Tuning a nanobody against a drug:proton antiporter

The target is a protein from Alphaproteobacteria annotated as a drug:proton antiporter, and the sequence used here may be just one domain of it. The binding site combines a helical stretch with a nearby strand and several loops.

Target sequence: MSLSISVTEDLETCFALRHQVFVEEQGVPVEEEQDALDGSATHLLALQDGVPVGTARIVFNGNTAKIGRVCVLSSTRGTGLGAKLIEAAVDAARARPGVTKAKLGAQIHALGFYEKLGFTAFGPVYDDAGIDHRDMVRDFT

The binder is a 115-residue nanobody that starts out as: QLQLVESGGGLVQAGGSMRLSCAASRNIEFYYVGWHRQAPGKQRELVAKILLTYTNYADSVKGRFTISRDNTKNTVYLQMNSLKVEDTAVYYCAAYDFAEKREYWGQGTQVTVSS

Predicted complex (target, then binder):
Amino acid sequence: MSLSISVTEDLETCFALRHQVFVEEQGVPVEEEQDALDGSATHLLALQDGVPVGTARIVFNGNTAKIGRVCVLSSTRGTGLGAKLIEAAVDAARARPGVTKAKLGAQIHALGFYEKLGFTAFGPVYDDAGIDHRDMVRDFT
Amino acid sequence: QLQLVESGGGLVQAGGSMRLSCAASRNIEFYYVGWHRQAPGKQRELVAKILLTYTNYADSVKGRFTISRDNTKNTVYLQMNSLKVEDTAVYYCAAYDFAEKREYWGQGTQVTVSS
């Protein structure tokens, strides 16, 4: 079994994975799933034995990398793929000159998962789509 | 080796409907599957494609054609409504295997739209 996670220009495959997870499984309206940042963002694609199974998006703003649109197919959950995808996104962010931190928004029940990956929660609890969230940051310095 | 067999083509009046089927010899759930067409004297063009539940359409067929899949039958469909004479072509099913990095093609089925 081989796993490959890399930066890709294949946006259509990333969008298909996001559509499956966010639109079909989670009920995100199709018109809200993609946005204007997709064209200039960095996209990661995870392939397991050549099959697309996960994706993440990185949007850079100044010294900060915002990691979002993180998803894996349901058949691959609980296998550690999500953690590997986040670490690959952090690695890609660290490689960009001038970037000193990564941020993401985490559902409250997932704080422990991201803490094990070196993220620290900050700021207030906020609601997003009916689920409590907190922002999290991983400082490279 | 994956085999793809198209069916459902034939003669139809303009404004009519027709459904094409592409039967695969094995599971194609994770294949990128598309319908292409080639009109006489023209290059083959993509009509519609589907990966998982994500679909895309050529502008010329948006709102009239629908691609869908039934993984229990290893089959992908193209529902064609409001057919125009300009839709006359041989329609081909193609499936891309990400693991092998290989594209497979069917033999084609003729669709003829009469005025």

Numbering runs sequentially along each chain and follows no antibody scheme. None of these binders has been made or tested, so every structure and binding effect is a prediction. Each mutant is compared with the current lead, which at first is the starting design.

We begin with K49E in the binder's CDR2, where the lysine forms a salt bridge with target E12. Incorporating this swap is predicted to reduce affinity sharply. The mutant has no reliable modelled pose, plausibly because an attraction between opposite charges has become a repulsion between acids.

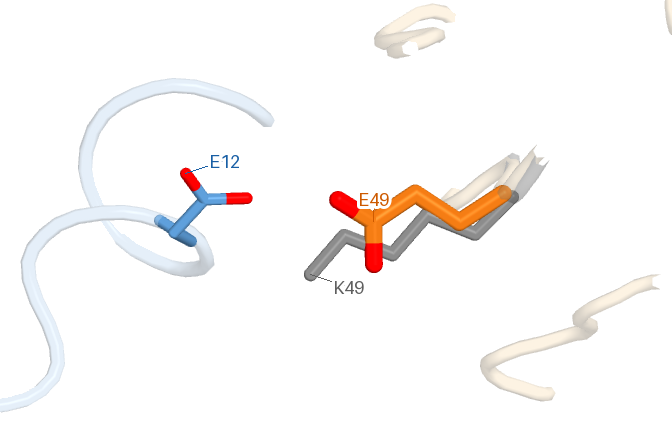
K49E is overlaid on the lead's pose beside target E12, with the old side chain in gray, the new one in orange and the target in blue. Only one of the repeated predictions is pictured each time, with dashes for its possible hydrogen bonds; a bond that most other predictions lack is treated as absent in the text.

L52N replaces a CDR2 leucine that rests against target Q20. Put simply, the swap is expected to make the binder stick far less tightly. No trustworthy pose emerges. Asparagine is close to leucine in size but much more polar, which suggests that this spot needs a nonpolar surface.

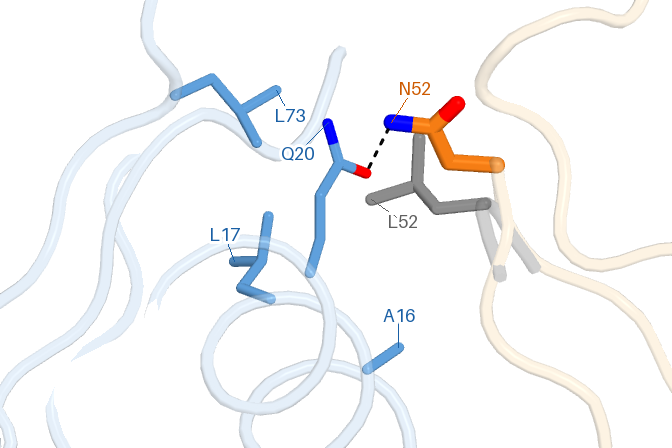
L52N is shown with target A16, L17, Q20 and L73.

Y54I changes the CDR2 tyrosine that lies across F15, A16 and H19 on the target helix. The predicted result is a large loss of affinity. The binder's placement becomes uncertain, perhaps because isoleucine, which is shorter and branches right next to the backbone, cannot cover the same patch.

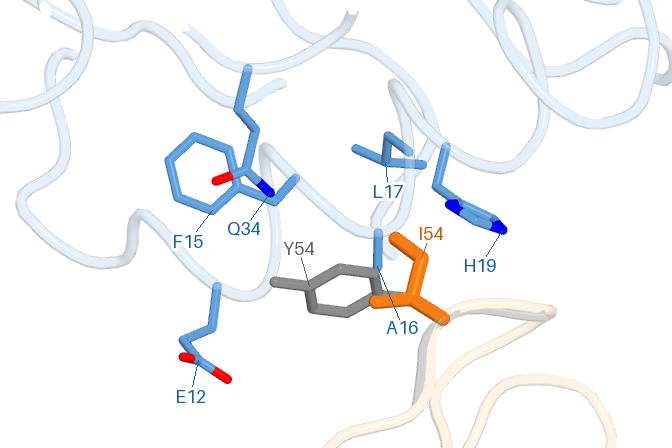
Y54I is overlaid on the lead's pose near target F15, A16, H19 and Q34.

L52G puts glycine in place of the leucine that touches target Q20. Following this swap, modelled binding is greatly reduced, and there is no dependable pose to inspect. Glycine offers no side chain to bury and may also loosen the loop.

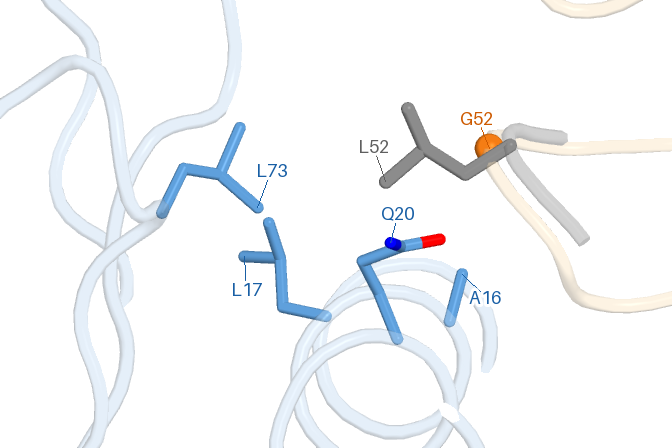
L52G is overlaid on the lead's pose near target A16, L17, Q20 and L73.

T55A alters a CDR2 threonine that makes no lasting contact with the target. With this swap, binding is predicted to be better, and the mutant becomes the current lead. A55 makes no steady contact either, but binder L52 now packs against target L17. The benefit may therefore be indirect, with alanine letting the loop settle more closely on the helix.

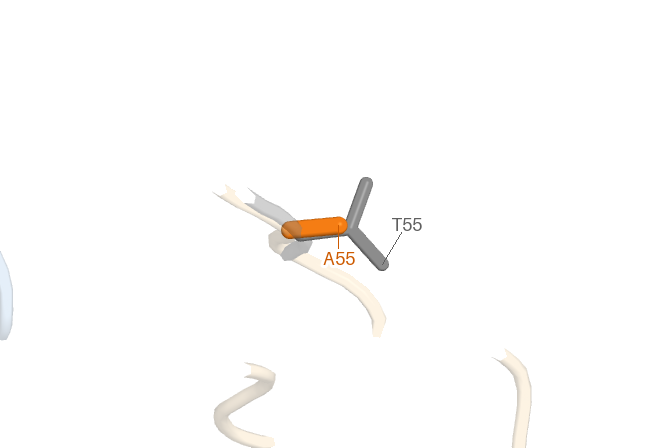
T55A is shown with no target residue near enough to draw.

Next comes Y54H. In the current lead, the tyrosine covers target F15, A16 and H19 and also hydrogen bonds to Q34. This mutant is expected to bind far less tightly than the lead. Histidine still touches the helix patch, but the Q34 bond is gone and binder L52 loses target L17. A smaller, more polar ring probably makes a poorer packing partner here.

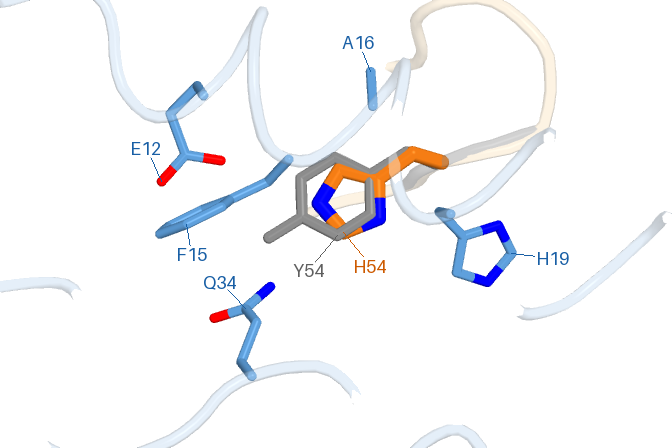
Y54H is shown with target F15, A16, H19 and Q34.

Y54L trades the same tyrosine, with its helix packing and Q34 bond, for leucine. Incorporating it leaves predicted affinity about the same, so the lead keeps Y54. Leucine retains the packing on target F15, A16 and H19, and binder T53 gains a hydrogen bond to target H19. Apparently neither the ring nor the Q34 bond is essential when a suitably shaped hydrophobic side chain covers the patch.

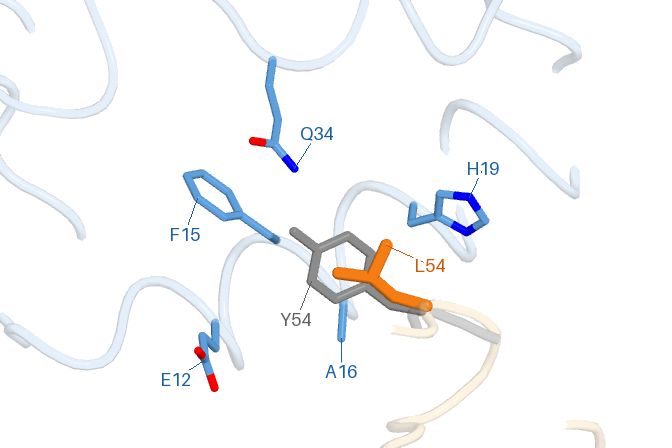
Y54L is shown with target F15, A16, H19 and Q34.

Y54I returns, now on the lead carrying T55A, again replacing the tyrosine on the target helix. In the model, it makes the binder stick much less tightly, with no well-defined pose. Since its isomer leucine is tolerated, the likely problem is shape, specifically where the side chain branches.

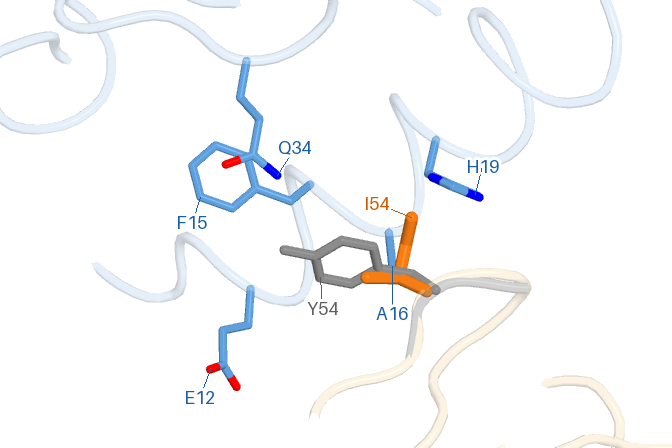
Y54I is overlaid on the T55A lead's pose near target F15, A16, H19 and Q34.

L52G is also repeated on this lead, where the leucine leans on target L17. The prediction is a steep loss of affinity, again without a reliable pose. Together with the asparagine result, this points to a need for nonpolar bulk at binder position 52.

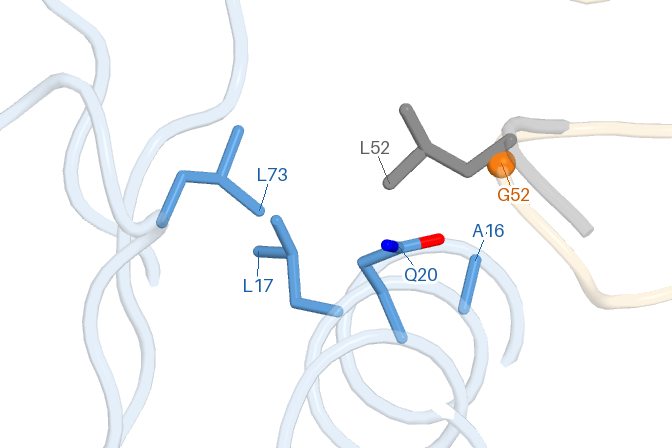
L52G is overlaid on the T55A lead's pose near target A16, L17, Q20 and L73.

N56L changes a CDR2 asparagine that hydrogen bonds to target E12 in the starting design but only grazes it in the current lead. Following the swap, predicted binding is greatly enhanced, and N56L joins T55A in the lead. Leucine packs against E12, and binder T53 gains a hydrogen bond to target H19. Glutamate has a nonpolar stem beneath its charged tip, and covering that stem may be worth more than a marginal polar contact.

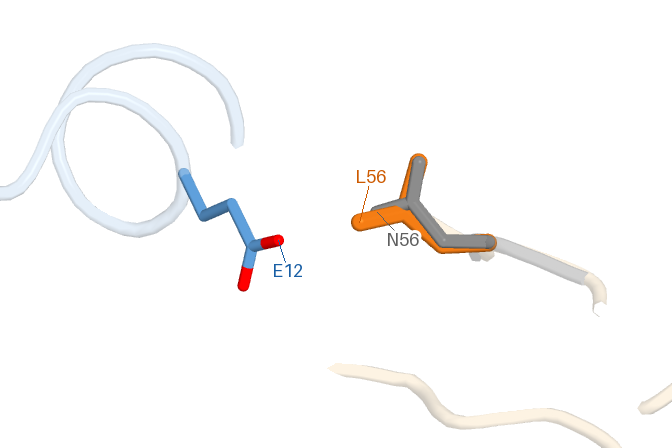
N56L is shown beside target E12.

K49W puts tryptophan in place of the lysine that pairs with target E12. If this swap is made, binding is expected to be far poorer. Tryptophan scarcely reaches E12, and the hydrogen bonds from binder Y32 to target E12 and binder T53 to target H19 disappear. With both an acid and a large aromatic faring badly, the positive charge looks like the feature that matters.

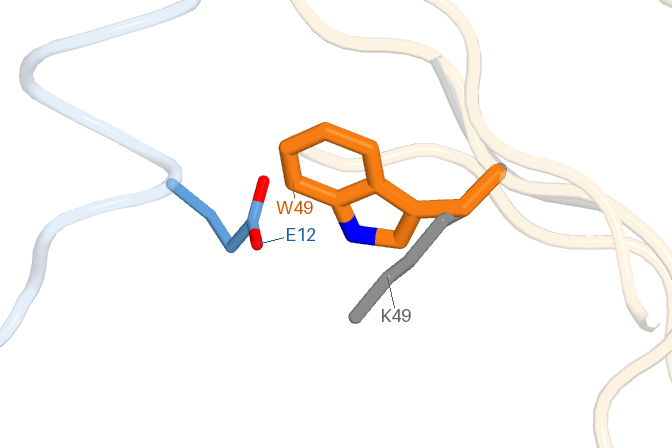
K49W is shown beside target E12.

In CDR3, F98W enlarges a ring that sits on target P52. This mutant is predicted to bind much less tightly than the current lead. Tryptophan keeps P52 and adds target T13, while binder Y32 moves its hydrogen bond from target E12 to the backbone of T13. The larger ring may disturb its neighbor, though the contacts alone do not explain so large a drop.

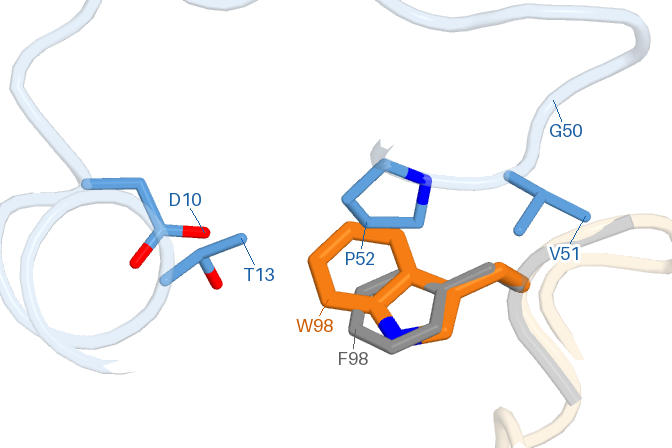
F98W is shown with target D10, T13, G50, V51 and P52.

In CDR1, Y32W replaces the tyrosine that hydrogen bonds to target E12. Incorporating it is predicted to boost affinity, and it is carried into the lead. W32 packs against target E12, T13 and A16 and hydrogen bonds to T13. Binder F98 also reaches T13, although binder T53 loses its bond to target H19. Broader coverage of the helix probably outweighs the bonds given up.

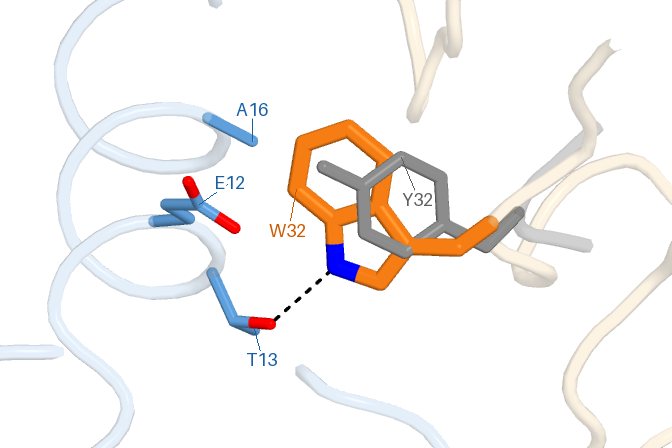
Y32W is shown with target E12, T13 and A16.

Y54T puts threonine where the tyrosine spans target F15, A16 and H19 and bonds to Q34. The swap is computed to make the binder stick less tightly. Threonine touches only A16, and binder F30 loses target L73, though binder T53 regains its bond to H19. Short and branched near the backbone like isoleucine, threonine likely leaves much of the patch uncovered. Its milder penalty may reflect the extra support in this lead.

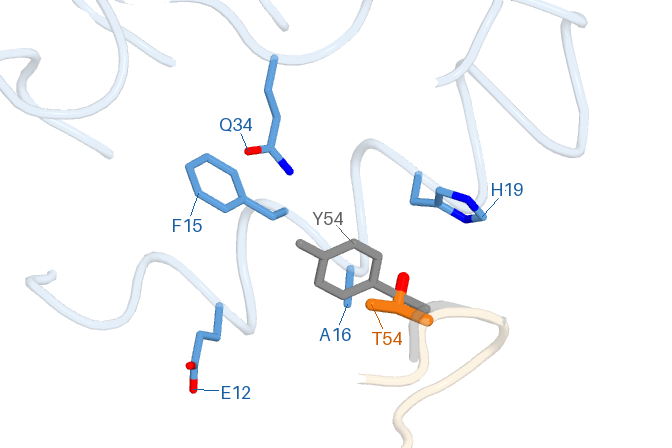
Y54T is shown with target F15, A16, H19 and Q34.

A99N changes a CDR3 alanine whose backbone hydrogen bonds to the backbone of target G50. Predicted affinity is roughly level, so the lead keeps A99. Asparagine packs against G50 in place of that bond, which looks like an even trade.

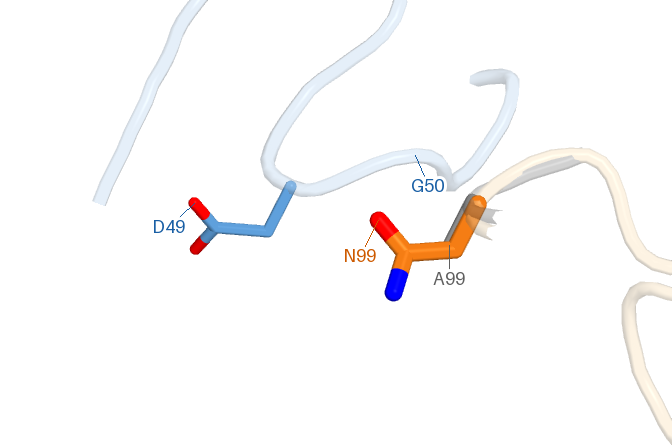
A99N is shown with target D49 and G50.

The best design in the series carries Y32W, T55A and N56L. It has a confidently modelled interface and is predicted to bind far better than the start.

Its sequence is: QLQLVESGGGLVQAGGSMRLSCAASRNIEFYWVGWHRQAPGKQRELVAKILLTYALYADSVKGRFTISRDNTKNTVYLQMNSLKVEDTAVYYCAAYDFAEKREYWGQGTQVTVSS

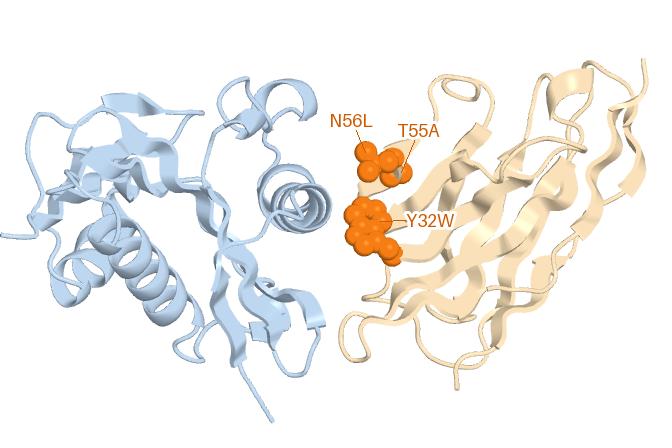
The whole complex is shown with the target in pale blue, the binder in pale orange and the side chains of W32, A55 and L56 as orange spheres.

The predictions favor a binder that surrounds target E12, with a positive charge at position 49, a hydrophobic leucine at 56 and a broad tryptophan at 32 that also covers target T13 and A16. Further along the helix, they favor leucine at 52 against target L17 and Q20, and tyrosine or leucine at 54 over target F15, A16 and H19. Alanine is preferred to threonine at 55, and phenylalanine to tryptophan at 98, beside target P52. Binder F30, L51 and T53 also form part of the modelled interface, but no mutant probes them.

The swaps to avoid, by the same predictions, are those that remove or reverse the charge at 49, make 52 tiny or polar, put histidine or a side chain branched near the backbone at 54, or enlarge the ring at 98.